# Designing a nanobody against a Micromonospora anti-sigma factor

The target is an anti-sigma factor from Micromonospora.

Target sequence: MIGTAAVLRDGTPAEPTVLASAPLAAYGSTPPTARGDARVLGSGELHLHVTNLPAVPGYYEVWLINPQNMEMFSVGVLGDGSDVLLPLPPNVDLGQYSVVDVSAEEFDNNTAHSGDSLLRGSLTG

Starting nanobody, numbered sequentially rather than by an antibody scheme: QVQLVETGGGLVQAGGSLRLSCAASGNISSIVIMGWFRQAPGKQRELVAAITSRGRTNYADSVKGRFTISRDNTKGSVYLQMNSLKPEDTAVYYCAAVSYVYGRGRQMYWGRGTQVTVSS

This is the structural model for those sequences.
């Protein structure tokens, strides 16, 4: 309970629980060798692994999309590495916001989704 | 909030060199990309060079091979080394940055600009 529970929580297991996952495939005109994998972890984070993303003038951004109405929100940015952990809002409904999208965003004044999706996939769990 | 201050502009003869500096202050850890834009009279502002927080660079085709962007990770400073300058490079050069803060999203910041004039 007290010390044991704190130690177990602090000593996070080597194999985190995966609540949902999505293989990410190249989208639109993205080279077909680009791919990724998204996993929603029991910790409330989204683990994103990507490979072969095309170089872009700006940066990459990660979104969750509700495919029924195309509402979406940004969950973070993807740096130049292959892996990132992105915190999710604590009450997000993954049954509704079930599509993971990685976009190329221009270095400009426009903060909306560019429409330039590089990878996309649907969470299942 | 992020503040950006450019230095290093001036007058130079064609074929010469200049080095622009941009000092960032405030919440610099939130910056995901920085770079340089330029605007000549009567033209739209255009991207010249960009560098991500992890060091990936991108350049406009018109400056590739002549300009080099670099950063000092410890100071949050970004530099543009401009070699083989041409009269067509004459413009006001602006430092710009995009920051990202979880829960708030992205915000773009601009410096006031520094004039670069290349005489023939």
């Amino acid at each position: 309970m007290i010390g044991t529970a704190a130690v177990l929580r602090d000593g996070t297991p080597a194999e985190p629980t995966v609540l949902a996952s999505a293989p990410l495939a190249a989208y639109g005109s993205t080279p077909p060798t680009a791919r990724g994998d998204a996993r929603v972890l029991g910790s409330g984070e989204l683990h994103l692994h990507v490979t072969n993303l095309p170089a872009v003038p700006g940066y990459y951004e990660v979104w969750l999309i509700n495919p029924q109405n195309m509402e979406m929100f940004s969950v973070g940015v993807l740096g130049d590495g292959s892996d990132v952990l992105l915190p999710l809002p604590p009450n997000v409904d993954l049954g509704q916001y079930s599509v993971v999208d990685v976009s190329a965003e221009e270095f400009d004044n426009n903060t909306a989704h560019s429409g330039d999706s590089l990878l996309r996939g649907s969470l299942t769990g | 909030q992020v503040q950006l201050v450019e230095t290093g502009g001036g007058l130079v003869q064609a074929g010469g060199s200049l080095r622009l500096s941009c000092a960032a202050s405030g919440n610099i850890s939130s910056i995901v990309i920085m770079g340089w834009f330029r605007q000549a009279p009567g033209k739209q502002r255009e991207l010249v060079a960009a560098i991500t927080s992890r060091g990936r660079t991108n350049y406009a085709d018109s400056v590739k091979g002549r300009f080099t962007i670099s950063r000092d990770n410890t100071k949050g400073s970004v530099y543009l080394q401009m070699n083989s300058l041409k009269p067509e490079d004459t413009a006001v050069y602006y430092c710009a940055a995009v920051s990202y803060v979880y829960g708030r999203g992205r915000q773009m910041y601009w410096g006031r600009g520094t004039q670069v004039t290349v005489s023939s």

All structures and binding changes here are computational predictions, not experimental observations.

## Round 1

Annotation for the binder replacements Tyr102→His and Arg106→Tyr: predicted to be strongly affinity-reducing.

Both sit in CDR3. Tyr102 rests on target Pro87 and hydrogen-bonds to the Leu88 backbone. Arg106 forms salt bridges with target Glu61 and Glu105, and hydrogen bonds with Tyr59 and the backbone from Asn110 to Ala112. Tyrosine lacks arginine's charge and flexibility, but the variant has no reliable pose, and neither replacement can be singled out. The starting design remains the incumbent.

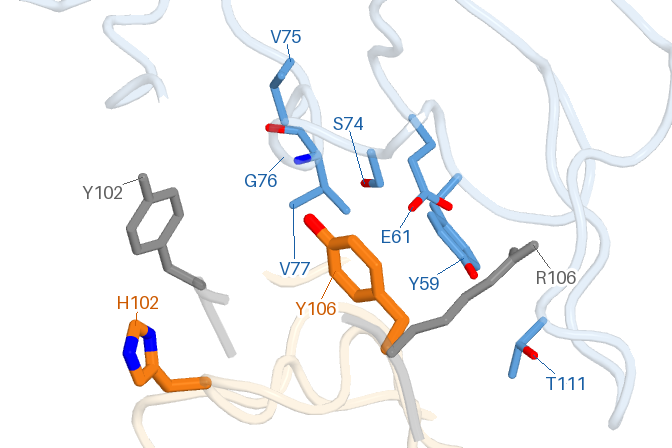
Arg106→Tyr and Tyr102→His near target Tyr59, Glu61 and Val77, with old side chains gray, new ones orange and target residues blue. Throughout, dashed lines are the polar contacts of just the one model drawn; the description keeps to bonds found in a majority of the models.

## Round 2

The predicted outcome of Tyr100→Phe for engagement of the target is a loss.

In CDR3, Tyr100 lies against target Gly76 and Val77 and hydrogen-bonds to Ser74 and the Gly76 backbone. Phenylalanine keeps the ring without its hydroxyl, and its binding pose is uncertain. A ring here may need that polar tip to suit the strand beside it. Tyr100 stays.

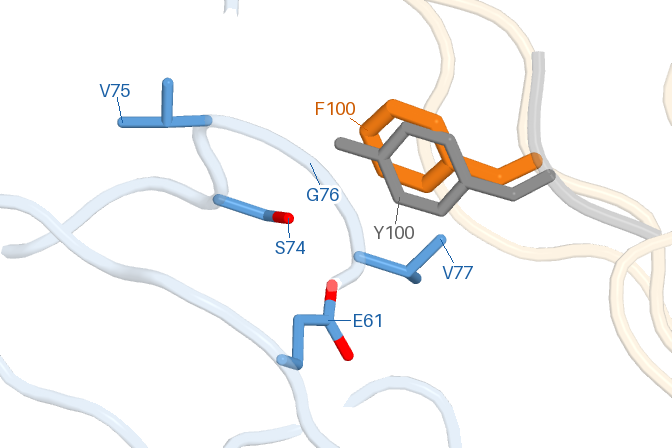
Tyr100→Phe beside target Ser74, Gly76 and Val77.

## Round 3

Here is what Arg106→Leu does in the model: it lowers affinity sharply.

Leucine is hydrophobic and too short to span arginine's polar partners, from target Tyr59 and Glu61 to the loop around Thr111. No dependable pose emerges. With position 106 changed alone, we can infer that its long, hydrogen-bonding side chain matters. The incumbent keeps it.

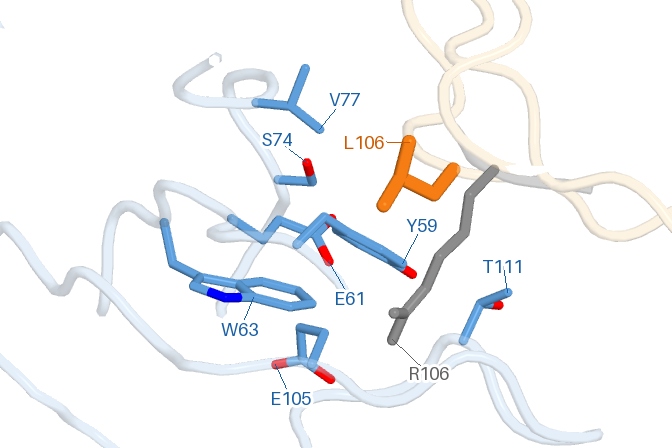
Arg106→Leu among target Tyr59, Glu61, Glu105 and Thr111.

## Round 4

The computed effect of Arg54→Gly on binding is favorable.

Arg54, in CDR2, leans on target Asp80 without forming a salt bridge; binder Arg56 supplies that. Glycine only grazes Asp80. Elsewhere, binder Val32 gains packing against target Tyr59, while Arg106 loses it. Removing a bulky side chain and adding backbone freedom may help CDR2 settle. This variant becomes the incumbent.

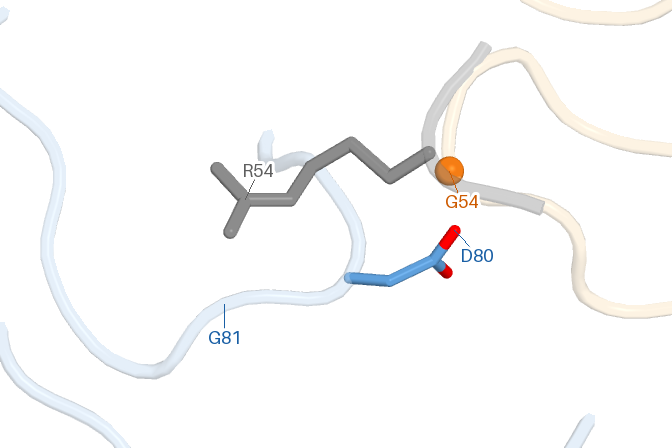
Arg54→Gly next to target Asp80 and Gly81.

## Round 5

Tyr102→Asp, when placed in the incumbent, is predicted to shift binding unfavorably.

Aspartate still meets target Pro87, as the tyrosine does, but binder Val32 loses its contact with target Tyr59. That indirect loss may matter, although the local contacts explain little. The replacement is dropped.

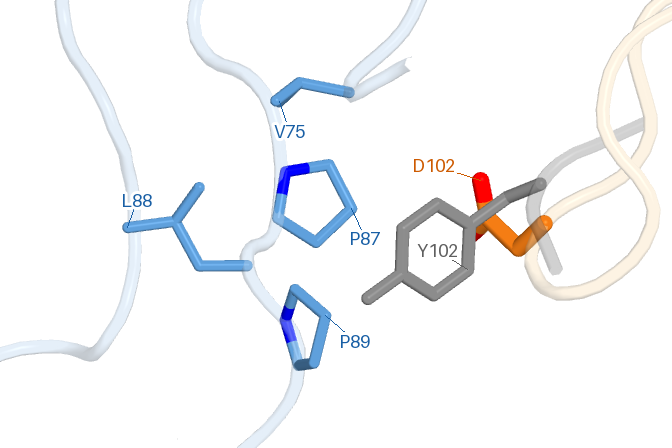
Tyr102→Asp near target Pro87, Leu88 and Pro89.

## Round 6

Annotation for Ile33→Val with Tyr102→Pro: expected to be strongly affinity-reducing.

Ile33, in CDR1, sits against target Gly58, Tyr59 and Phe107, a surface that valine would fill less fully. Proline removes the ring resting on target Pro87 and constrains the CDR3 backbone. Either could be costly, and the model cannot place the variant confidently. Neither is kept.

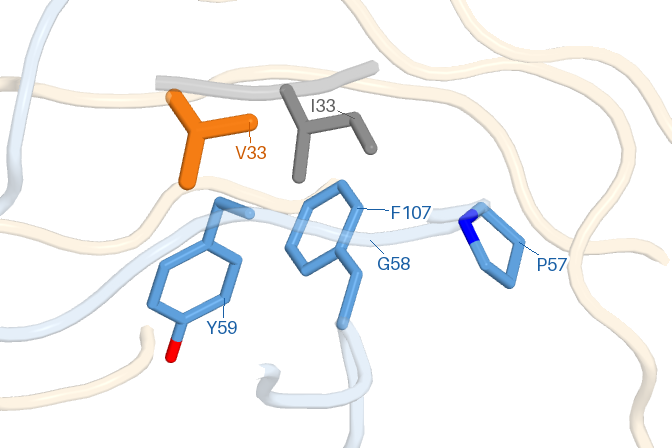
Ile33→Val beside target Gly58, Tyr59 and Phe107.

## Round 7

The modelled outcome of Tyr100→Ser with Arg104→Ser is improved engagement of the target.

Ser100 gives up tyrosine's contacts along target Ser74, Gly76 and Val77, and instead hydrogen-bonds to the Val77 backbone. Arg104, also in CDR3, has no stable partner, and its serine replacement just brushes target Ser74.

Binder Val32 now reaches target Gly79, framework Phe37 reaches Asp108, and Arg106 packs against Glu61 while losing Glu105. Binder Arg56 loses its bond to the target Gly58 backbone. Smaller side chains may let CDR3 sit closer, though this round cannot divide the credit. Both serines enter the incumbent.

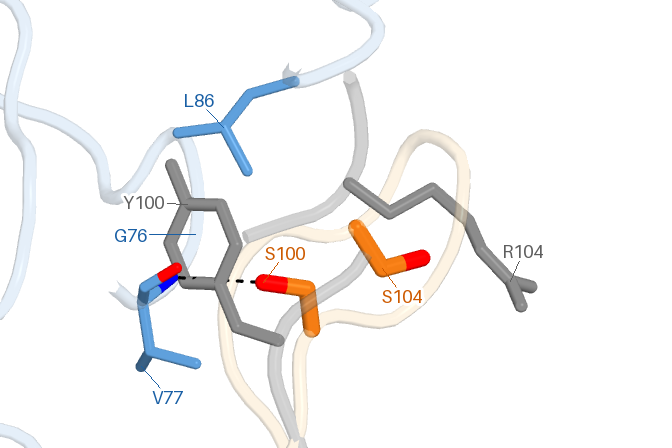
Tyr100→Ser and Arg104→Ser with target Gly76, Val77 and Leu86.

## Round 8

Here is what Gly54→Arg with Asn58→Val is predicted to do: lower affinity substantially.

In the incumbent, the Gly54 backbone hydrogen-bonds to target Asp80, and Asn58, also in CDR2, rests on target Pro57. The variant restores bulk at 54 and puts a branched, nonpolar group at 58. Its pose is unresolved. The result agrees with round 4, but valine may contribute too. Both are discarded.

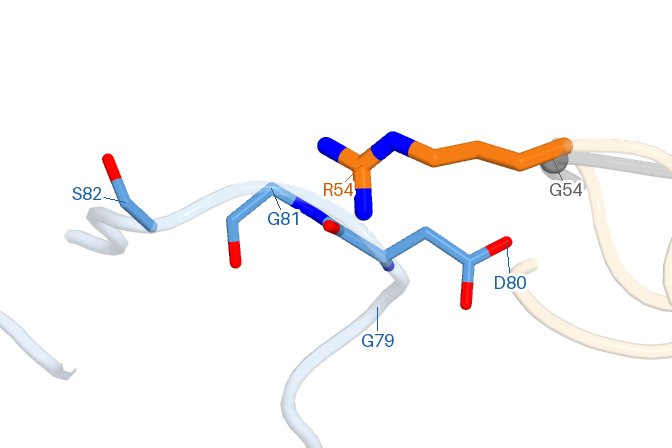
Gly54→Arg near target Gly79, Asp80, Gly81 and Ser82.

## Round 9

The predicted effect of Ala97→Arg on binding is detrimental.

At the base of CDR3, either residue makes only glancing contact with target Phe107. Binder Arg106 even regains packing against target Tyr59, so the contacts do not account for the loss. Ala97 is retained.

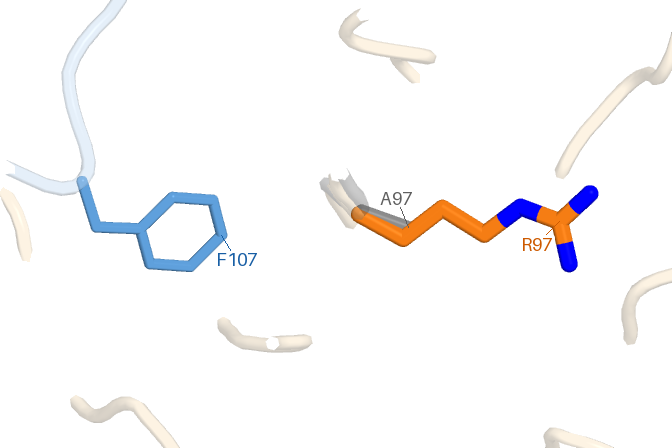
Ala97→Arg near target Phe107.

## Round 10

Ser53→Leu and Gly54→Asn, placed together in the incumbent, shift computed binding very unfavorably.

Ser53 lies at the fringe of target Asp80, beside the backbone hydrogen bond from Gly54. Both replacements enlarge this CDR2 turn, and leucine brings a hydrophobic group near a charge. Crowding is plausible, but there is no trustworthy pose to confirm it or identify the cause. The incumbent stands.

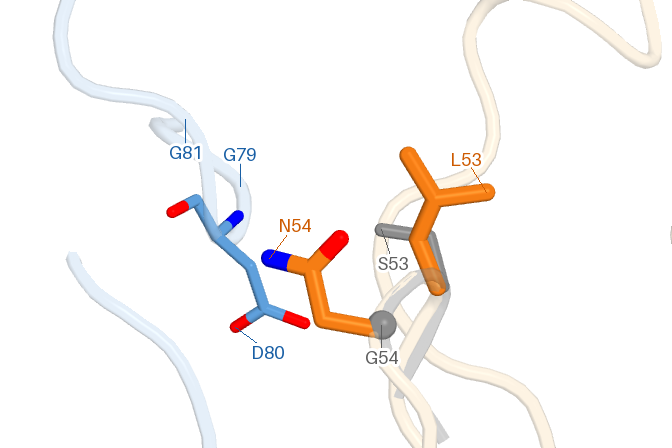
Gly54→Asn and Ser53→Leu beside target Gly79, Asp80 and Gly81.

## Round 11

Annotation for Ser100→Tyr with Tyr102→Asp: strongly affinity-reducing in the model.

Tyr100 trades serine's bond to the target Val77 backbone for packing and hydrogen bonds around Ser74 and Gly76. Asp102 keeps only a faint contact with target Pro87. Binder Arg106 recovers target Tyr59 packing and the Glu105 salt bridge, but loses its backbone bond to Ser74. Binder Val32 and Phe37 lose target Gly79 and Asp108, undoing gains from round 7.

A richly connected side chain can evidently accompany a poorer predicted fit overall. The pair is not carried forward.

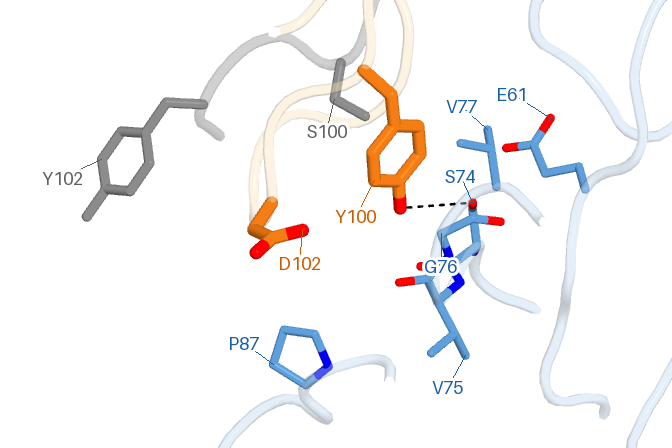
Ser100→Tyr and Tyr102→Asp with target Ser74, Gly76, Val77 and Pro87.

## Round 12

The expected outcome of Gly55→Asp with Arg56→Lys is a large loss of target engagement.

Gly55, in CDR2, skims target Asp80, while Arg56 forms a salt bridge with it. Aspartate could repel that carboxylate, and lysine keeps the charge but lacks arginine's broad hydrogen-bonding group. With no convincing pose, these explanations cannot be separated. Gly55 and Arg56 stay.

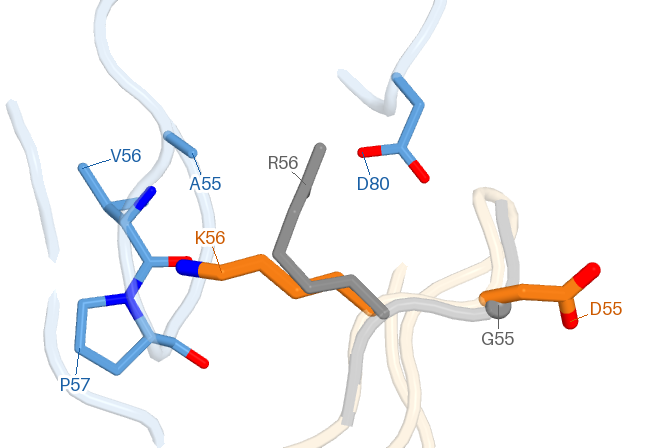
Arg56→Lys and Gly55→Asp near target Ala55, Val56, Pro57 and Asp80.

## Round 13

Here is what Tyr102→Asp does to this incumbent: it raises predicted affinity.

Tyrosine's packing on target Pro87 dwindles to a light touch. Binder Arg106 gains packing against target Tyr59 and loses a bond to the Asn110 backbone, so any benefit seems indirect. Asp102 joins the incumbent.

The same replacement lowers predicted affinity in round 5, before the serines at 100 and 104 arrive, so its value depends on the surrounding loop. This variant also differs from that of round 11 only at position 100, which isolates a preference for serine over tyrosine in this background.

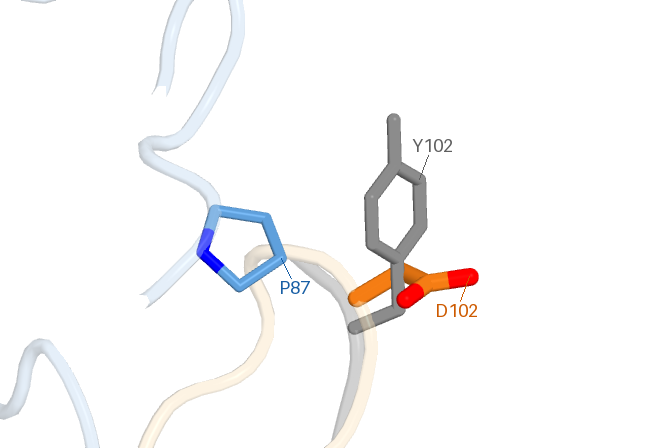
Tyr102→Asp beside target Pro87.

## Round 14

The modelled effect of Gly105→Arg on binding is severely detrimental.

Gly105, in CDR3, lies lightly along target Ser74, Val75 and Gly76, whereas arginine finds no lasting partner. Binder Arg56 and Asn58 gain hydrogen bonds, but Val32 loses target Tyr59, Leu78 and Gly79. Glycine may permit a loop shape or close approach that a side chain disturbs. It is retained.

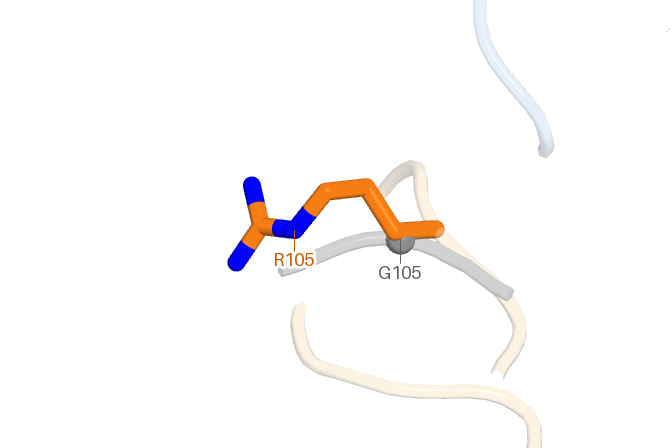
Gly105→Arg, with no target residue near enough to be drawn.

## Round 15

Ala97→Leu and Gly105→Asn, when placed in the incumbent, are predicted to shift binding very unfavorably.

Leu97 remains marginal to target Phe107, and Asn105 loses glycine's light contact with the target strand. The pose moves. Binder Arg106 gains a salt bridge with target Glu61 and a bond to the Thr111 backbone, but Val32 loses Leu78 and Gly79, and Gly54 loses its bond to Asp80. The result fits rounds 9 and 14 without isolating either replacement. Neither is adopted.

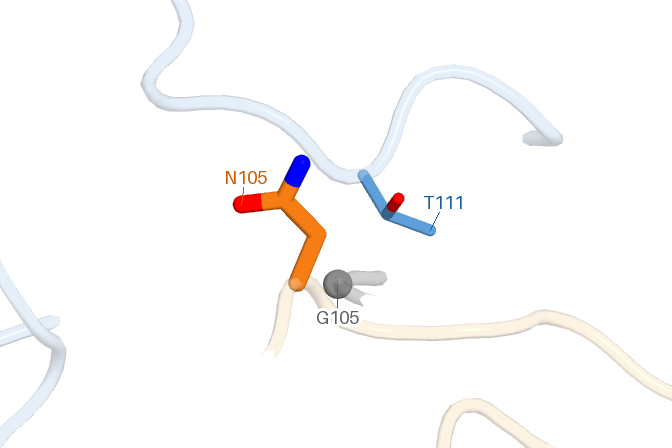
Gly105→Asn with target Thr111.

## The resulting design

The best design is the incumbent from round 13, carrying Arg54→Gly, Tyr100→Ser, Tyr102→Asp and Arg104→Ser. It is predicted to bind far better than the start, with a confidently modelled interface.

Final sequence: QVQLVETGGGLVQAGGSLRLSCAASGNISSIVIMGWFRQAPGKQRELVAAITSGGRTNYADSVKGRFTISRDNTKGSVYLQMNSLKPEDTAVYYCAAVSSVDGSGRQMYWGRGTQVTVSS

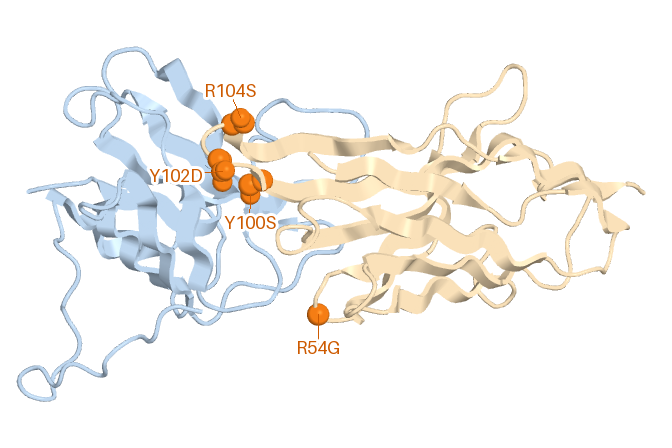
The final complex, with the target pale blue, the binder pale orange and side chains that differ from the start as orange spheres.

## What this target wants

The predictions favor a hydrophobic surface around target Phe107, supplied by binder Ile33, Phe37, Leu47, Ala50, Ala96, Val98 and Met108. Most of these are never varied, so that advice rests on modelled contacts. Binder Val32 covers target Tyr59 and Val77 to Gly79, and loses part of this packing in several poorer variants.

At binder position 106, the model favors arginine, which hydrogen-bonds to target Tyr59 and packs across Glu61, Val77 and Thr111. Its starting salt bridges are absent from the best design, so reach and hydrogen bonding may matter more than ion pairing. Target Asp80 is held by the charge of binder Arg56, the polar side chain of Thr52 and the backbone of Gly54.

Elsewhere the predictions favor small residues: glycine at 54 and 105, alanine at 97, and serine at 100 to bond with the target Val77 backbone. Asp102 is favored only alongside Ser100 and Ser104. They argue against enlarging the CDR2 turn, adding bulk at 97 or 105, or putting a hydrophobic residue at 106.